Q: The target is dihydroorotate dehydrogenase from Clostridium.

Target sequence: MSILVVGGDRLGNIEDKLREKGFNEIGHVTGRKKGDRKIKIHENTDLVLVLIDYIGHNMANIIKERSRRNNVEVMFCKRSWPSIRKNIEKYTTRIVNQ

Starting minibinder: SDKETLKELDELMADPAVANFLYGPGPGPDTQSEEFKRMSVKEKIKYYLKYLDKQKEEYKKQGKYDKELEEIYKKAKKRLEELLKKAQ

The predicted pose of the binder on its target:
């Protein structure tokens, strides 16, 4: 599975934890760089995860609109593993049960 | 205290159902703005209450507001109103 994480300066140990959950392709953008407003959400992306405590209103809206255009699911949480894990588990449970 | 209330507010926002409700359907709250940073705890709670109602209306416009989303709304609103009373 492929995930794009938006927000925060770096993933730290979250990257390894995401790999353990089945995300073997992990992208990360801080959303604060000048070029980040031009980011394309690849159609092979399974999930976009927006870290609400690190992302501005305008960038969050840009990510949502581009993800919607490519039929990529977007989820929101705080940058902490317990919060991220809850979203990941809800996502993975949903796709397994379909 | 304000510090305890802020912690409980952060815990509410850590719930993925609440976060996805507040940020998912339309433009969400702008917690990185200077206006938000200057808000008191009480003002922040009122700001979140306003956006909870705004996102409910956005779900209705999209034809997506169902019973599950109504339960999320009711629980989040009740919790925010409880926190608002503690901040007074």
């Amino acid at each position: 599975m492929s995930i794009l994480v938006v927000g925060g300066d770096r993933l730290g140990n979250i990257e390894d934890k995401l790999r353990e959950k089945g995300f073997n392709e992990i992208g990360h953008v801080t959303g604060r760089k000048k070029g980040d407003r031009k980011i394309k959400i690849h159609e092979n992306t399974d999930l976009v995860l927006v870290l609400i405590d690190y992302i501005g209103h305008n960038m969050a809206n840009i990510i949502k609109e581009r993800s919607r255009r490519n039929n990529v699911e977007v989820m929101f949480c705080k940058r902490s593993w317990p919060s991220i894990r809850k979203n990941i588990e809800k996502y993975t449970t949903r796709i397994v049960n379909q | 205290s304000d510090k305890e209330t802020l912690k409980e507010l952060d815990e509410l926002m850590a719930d993925p159902a609440v976060a996805n409700f507040l940020y998912g359907p339309g433009p969400g709250p702008d917690t990185q703005s200077e206006e938000f940073k200057r808000m008191s705890v009480k003002e922040k709670i009122k700001y979140y209450l306003k956006y909870l109602d705004k996102q409910k209306e956005e779900y209705k416009k999209q034809g997506k507001y169902d019973k599950e989303l109504e339960e999320i709304y009711k629980k989040a609103k009740k919790r925010l109103e409880e926190l608002l009373k503690k901040a007074q």

Every structure here, and every gain or loss in binding, is a computational estimate rather than a measurement.

The first candidate changes Ala17 to Asp and Tyr23 to Phe in the binder's second helix. Ala17 grazes target Lys90, while Tyr23 rests against target Ile52 and Phe76. Is a tighter hold predicted?

A: Seemingly yes, and this becomes the parent sequence. Asp17 forms salt bridges with target Lys86 and Lys90, and Phe23 keeps the hydrophobic contacts without the hydroxyl. Either change could be responsible.

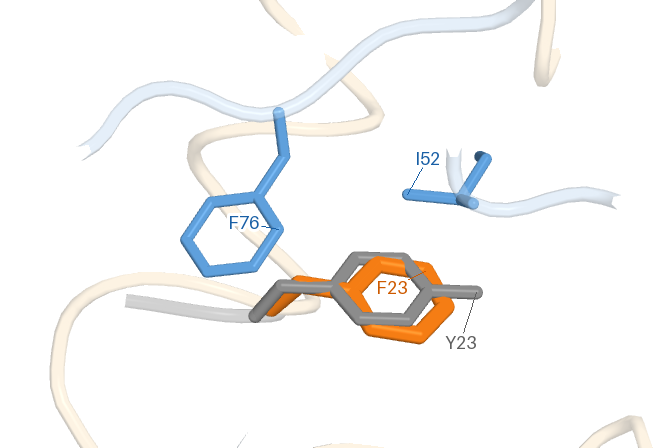
Tyr23 to Phe beside target Ile52 and Phe76, with the old side chain gray, the new orange and target residues blue. These views use one predicted model apiece and draw its polar contacts as dashes; the discussion ignores those that don't recur across predictions.

Q: Next are Ser1 to Gly, away from the interface, and Met13 to Leu, where the first helix brushes target Ile52 and Lys78. Which way does predicted binding move?

A: Sharply downward. The binder shifts, Leu13 meets target His57, and Asp17 loses target Lys90. Branched leucine may fit less easily than flexible methionine.

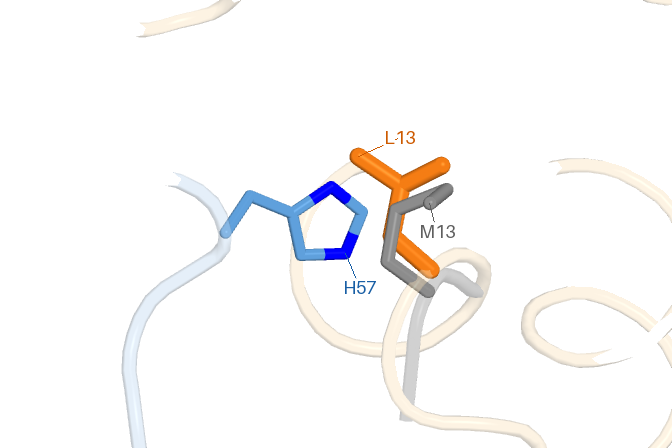
Met13 to Leu with target His57.

Q: What is expected from Gly24 to Ser, Lys46 to Glu and Asp66 to Thr? Only Gly24, ending the second helix, touches the target, lightly, at Lys64 and Phe76.

A: Much diminished binding. Ser24 adds nothing firm and binder Ala19 slips off target Phe76, but the contacts hardly explain so large a drop.

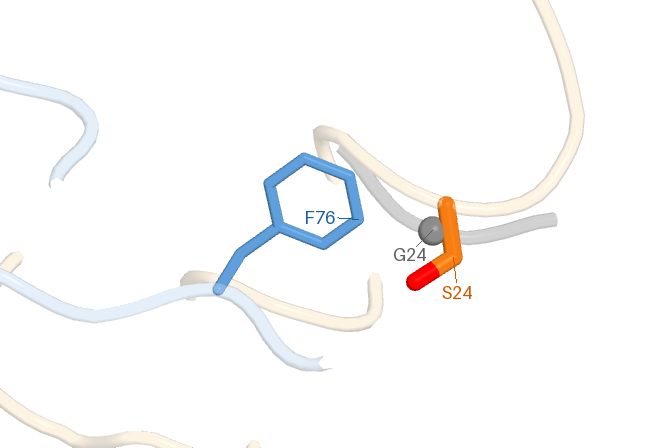
Gly24 to Ser near target Phe76.

Q: Take Gly28 to Tyr and Ala87 to Leu. The backbone of Gly28, in a loop, hydrogen-bonds to target His57; Ala87 makes no contact. Does candidate or parent bind more tightly in the model?

A: The parent sequence, by far. Tyr28 reaches target Lys64, Glu65 and Arg68, but the binder moves and its Gly26, Asp30 and Gln32 lose contacts. The ring may be displacing the loop.

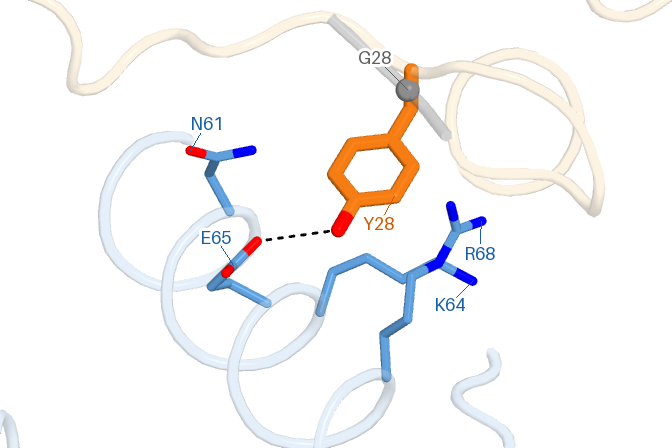
Gly28 to Tyr with target Lys64, Glu65 and Arg68.

Q: Consider Ala14 to Leu, Pro16 to Arg and Gly28 to Gln. Ala14 and Gly28 bond through their backbones to target Ser83 and His57, and Pro16 lies against target Ser83 and Lys86. How does the computed favourability of binding respond?

A: It falls steeply, and no reliable binding arrangement emerges. Leucine may crowd the interface, and arginine may repel the target's lysines.

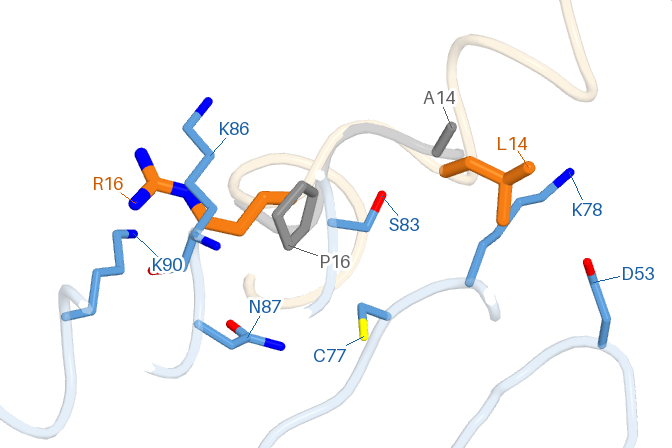
Pro16 to Arg and Ala14 to Leu near target Ser83 and Lys86.

Q: Might Gly28 to Tyr alone, at that same contact with target His57, be expected to bind more poorly?

A: Yes, much more poorly. Tyr28 again lands by target Lys64, Glu65 and Arg68, and the binder shifts, losing links to target Ser83, Lys86 and Lys90. In this parent sequence, tyrosine is enough to do the damage.

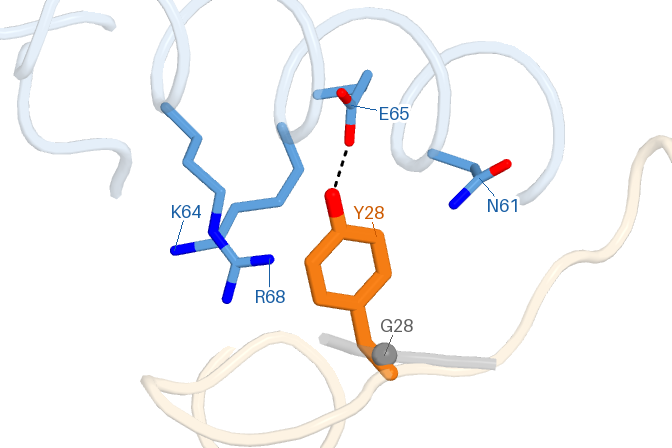
Gly28 to Tyr beside target Glu65 and Arg68.

Q: The loop's Pro27 only skims target His57, Asn61 and Lys64. Does Pro27 to Glu tighten the modelled grip?

A: Seemingly yes, and it joins the parent sequence. Glu27 lies against target His57 and hydrogen-bonds to it, while binder Gln32 gains a bond to the backbone of target Ile52. Removing proline may also let the loop settle.

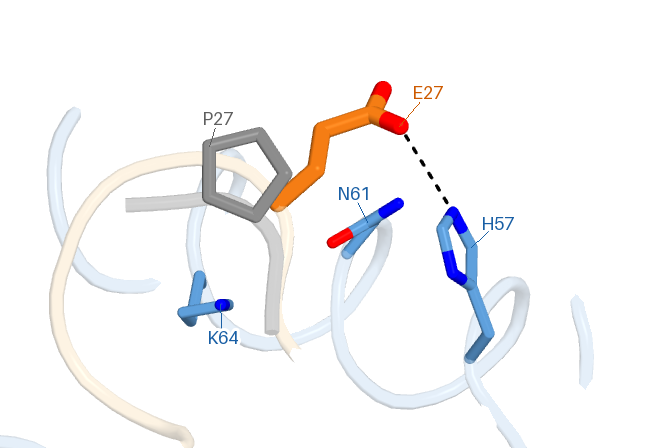
Pro27 to Glu with target His57, Asn61 and Lys64.

Q: Which direction is predicted for Ala14 to Phe with Pro25 to Ala? Ala14 bonds to target Ser83, and the loop's Pro25 grazes target Lys64.

A: Far downward, with no dependable placement for the binder. Phenylalanine may be too large for the end of the first helix.

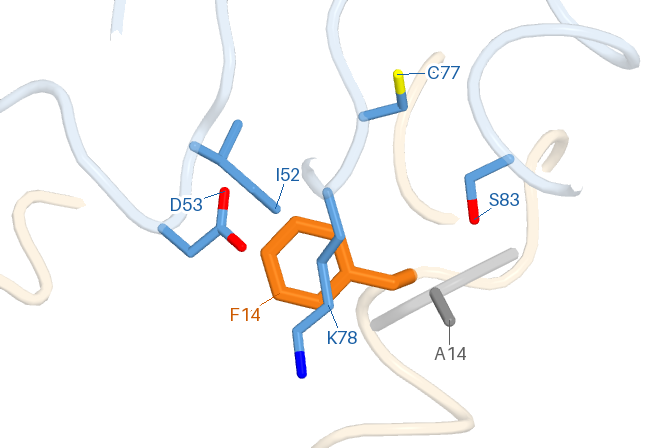
Ala14 to Phe near target Lys78 and Ser83.

Q: What should Asp17 to Glu, Phe23 to Met and Gly28 to Asp do? Asp17 pairs with target Lys90, Phe23 covers target Ile52 and Phe76, and Gly28 now just brushes target His57, Asn61 and Lys64.

A: They are expected to weaken binding greatly, and no convincing complex forms. Losing the ring at 23 may matter, but no change is isolated.

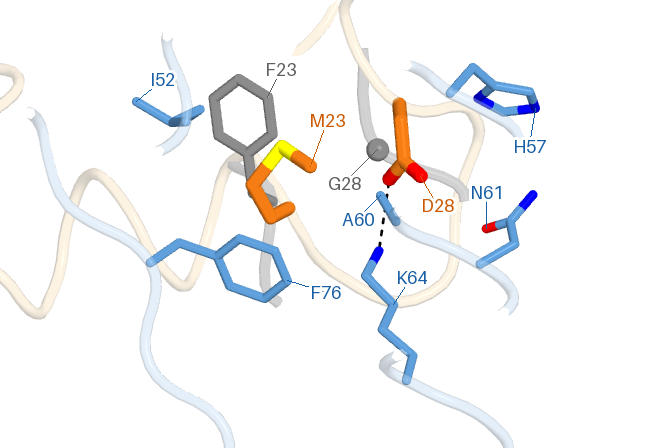
Phe23 to Met and Gly28 to Asp near target Ile52, His57 and Phe76.

Q: Compare Gly24 to Ser alone, lightly touching target Lys64 and Phe76, with the parent sequence. Which is predicted to bind better?

A: The parent sequence. Ser24 leans on target Phe76 and its backbone bonds to target Lys64, though binder Gln32 loses target Ile52. Perhaps the helix end prefers glycine's backbone freedom.

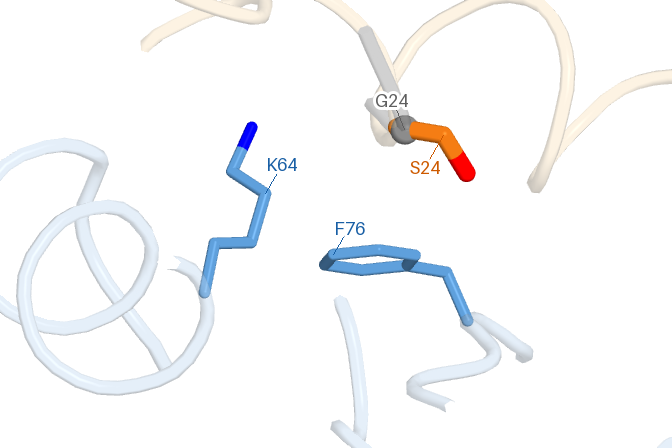
Gly24 to Ser with target Lys64 and Phe76.

Q: Next come Pro16 to Phe, Ala19 to Ser and Glu27 to Ala. Pro16 rests on target Lys86, Ala19 skims target Ile52, Phe76 and Cys77, and Glu27 bonds to target His57. What happens to computed favourability?

A: It drops a long way. Phe16 spreads over target Met75, Lys86, Asn87 and Lys90, and Ser19 bonds to the backbone of target Phe76. However, the His57 bond and Asp17's salt bridge disappear, which may outweigh those gains.

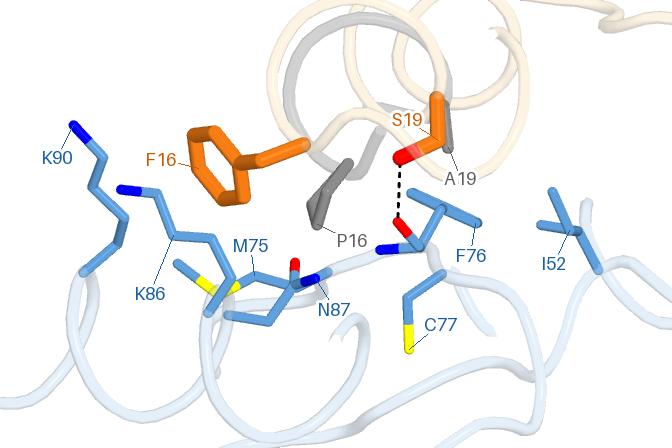
Pro16 to Phe and Ala19 to Ser with target Met75, Phe76 and Lys86.

Q: Might Glu27 to Tyr, replacing the partner of target His57, be expected to bind more poorly?

A: Yes, poorer binding is expected. Tyr27 still touches His57 but hydrogen-bonds to target Asn61 instead. A carboxylate probably suits the histidine better.

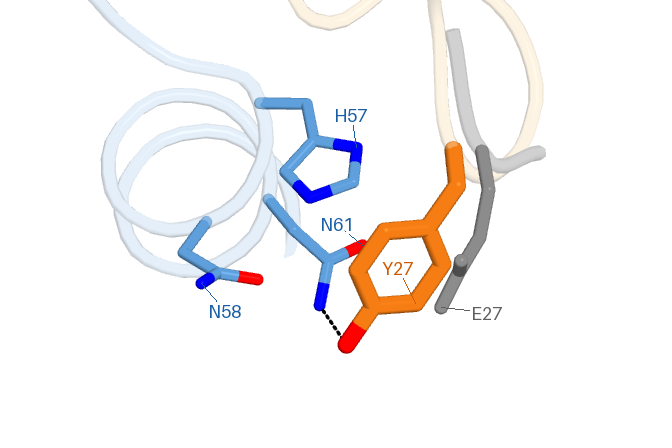
Glu27 to Tyr with target His57 and Asn61.

Q: Now Gly28 to Tyr comes with Lys46 to Glu and Arg79 to Lys. Gly28 grazes target His57, Asn61 and Lys64; the others sit in later helices, off the interface. Is the predicted hold tighter?

A: Seemingly yes, and all three enter the parent sequence. This time Tyr28 nestles among target Ile55, Gly56, His57, Ala60 and Phe76, hydrogen-bonding to the Ile55 backbone, although binder Asp10 loses its salt bridge to target Lys78. Having Glu27 in place of proline may let the ring reach this pocket, but the distant changes could contribute.

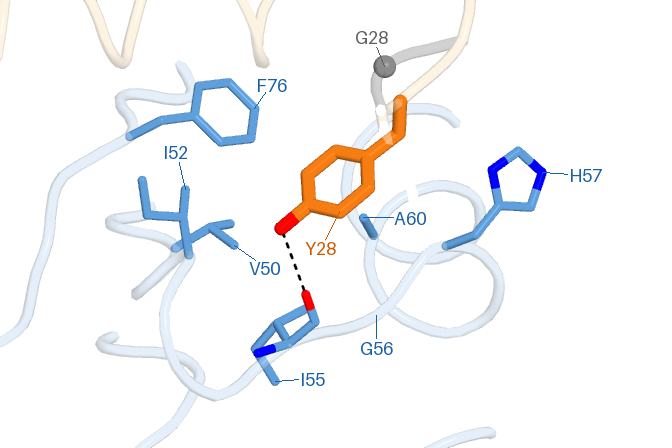
Gly28 to Tyr among target Ile55, Gly56, His57, Ala60 and Phe76.

Q: Which way does modelled binding go with Asp17 to Ala, Phe23 to Tyr and Gly24 to Ser? Asp17 pairs with target Lys90, Phe23 covers target Ile52 and Phe76, and Gly24 bonds to target Lys64.

A: Steeply downward. Tyr23 and Ser24 retain those contacts, but the salt bridge vanishes and binder Tyr28 loses target Ile55 and Gly56. Both losses probably count.

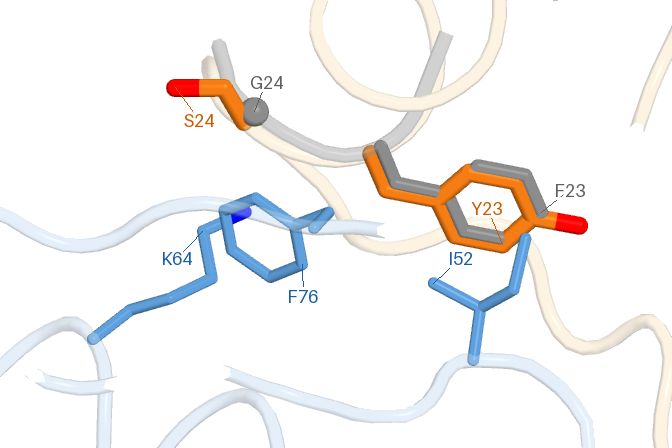
Phe23 to Tyr and Gly24 to Ser with target Ile52, Lys64 and Phe76.

Q: What is expected of Tyr28 to Lys, in the pocket between target Ile55 and Phe76?

A: Greatly diminished binding, with no trustworthy docking. A flexible, charged chain is probably a poor substitute for a ring in that largely nonpolar space.

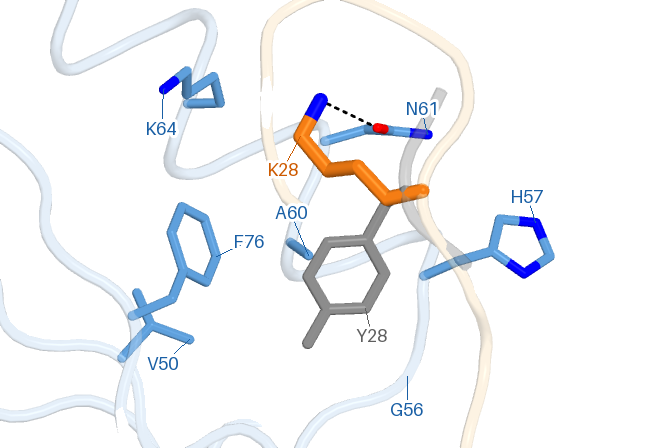
Tyr28 to Lys near target His57, Ala60 and Phe76.

Q: Take Tyr28 to Gly in that pocket, plus Gly24 to Ser at the bond to target Lys64. Is candidate or parent predicted to bind more tightly?

A: The parent sequence, by a wide margin. Ser24 keeps the bond, but Gly28 merely brushes target His57 and Lys64. Emptying the pocket likely hurts, though serine is also unfavourable alone.

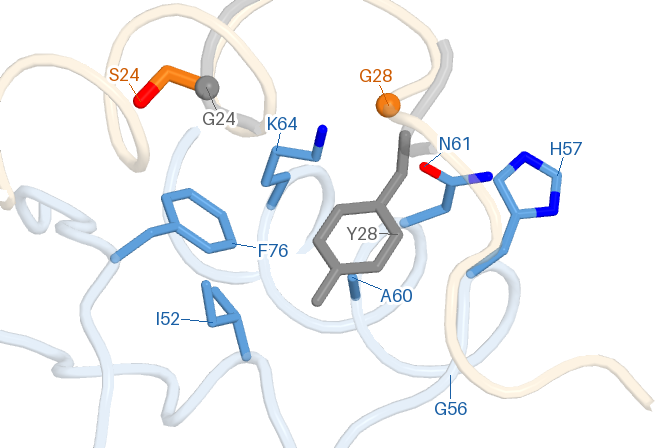
Tyr28 to Gly and Gly24 to Ser near target His57, Lys64 and Phe76.

Q: How is computed favourability affected by Asp10 to Trp, Ala19 to Tyr and Asn20 to Phe? Asp10 grazes target Lys78, Ala19 skims target Ile52, Phe76 and Cys77, and Asn20 hydrogen-bonds to target Asn87 and the Phe76 backbone.

A: It plunges, leaving no credible complex. Three large rings may overfill the interface, and phenylalanine cannot make asparagine's side-chain hydrogen bonds.

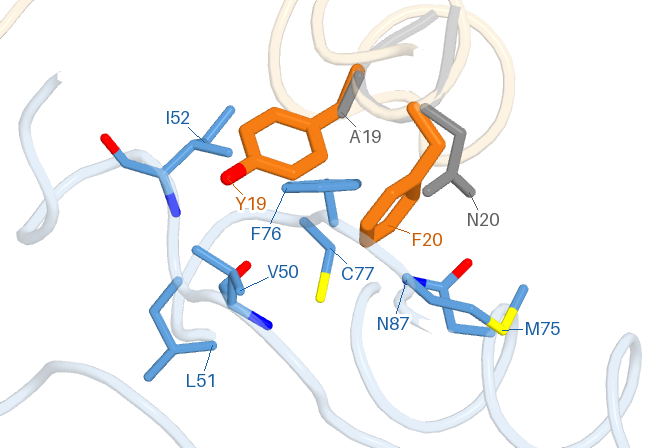
Asn20 to Phe and Ala19 to Tyr near target Phe76, Cys77 and Asn87.

Q: Might Ala19 to Val and Phe23 to Leu, both facing target Ile52 and Phe76, be expected to bind more poorly?

A: Yes, far more poorly, and the binder's position becomes uncertain. Both stay hydrophobic, so shape is the likely problem: valine adds bulk, and leucine lacks the flat ring.

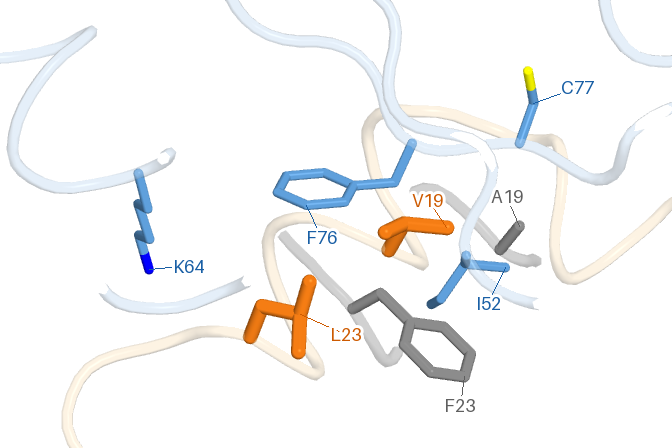
Phe23 to Leu and Ala19 to Val near target Ile52 and Phe76.

Q: Does Ala14 to Phe alone, at the backbone bond to target Ser83, tighten the predicted hold?

A: Seemingly not; the grip loosens greatly. The binder docks differently, with Phe14 against target Ile52, Gly56 and His57. The original site apparently lacks room for it.

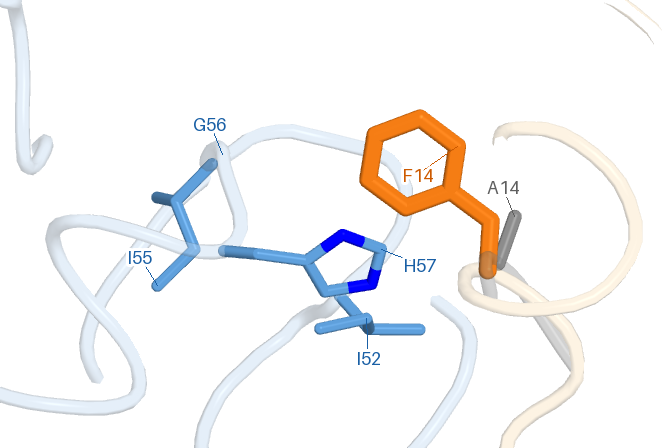
Ala14 to Phe with target Ile52, Gly56 and His57.

Q: Which design is best overall?

A: The one carrying Asp17, Phe23, Glu27, Tyr28, Glu46 and Lys79. It is predicted to bind far better than the starting design, with a confidently modelled interface.

Final sequence: SDKETLKELDELMADPDVANFLFGPGEYPDTQSEEFKRMSVKEKIEYYLKYLDKQKEEYKKQGKYDKELEEIYKKAKKKLEELLKKAQ

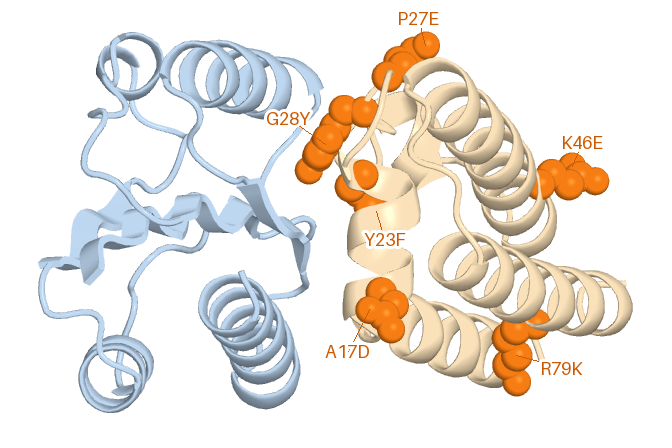
The final complex, with the target pale blue, the binder pale orange and the changed side chains as orange spheres.

Q: What does this target want from a binder?

A: The predictions favor aromatic rings around target Phe76: Phe23 alongside target Ile52, and Tyr28 in the pocket by target Ile55 and Ala60. That tyrosine succeeds only in a design that also has Glu27, Glu46 and Lys79, and Glu27 itself makes no firm contact in the final model.

Around this core, they favor binder Asp17 opposite target Lys90, Asn20 bonding to target Phe76 and Asn87, and Pro16 against target Ser83 and Lys86. The binder's Gly24 and Gly26 offer backbone bonds to target Lys64, while its Asp30 and Gln32 hold the target's Tyr54 to His57 stretch.

They disfavor bulk at binder position 14, serine at 24 and lysine at 28. Enlarging Ala19 or removing the ring at 23 also looks costly, though those changes appear only in combinations.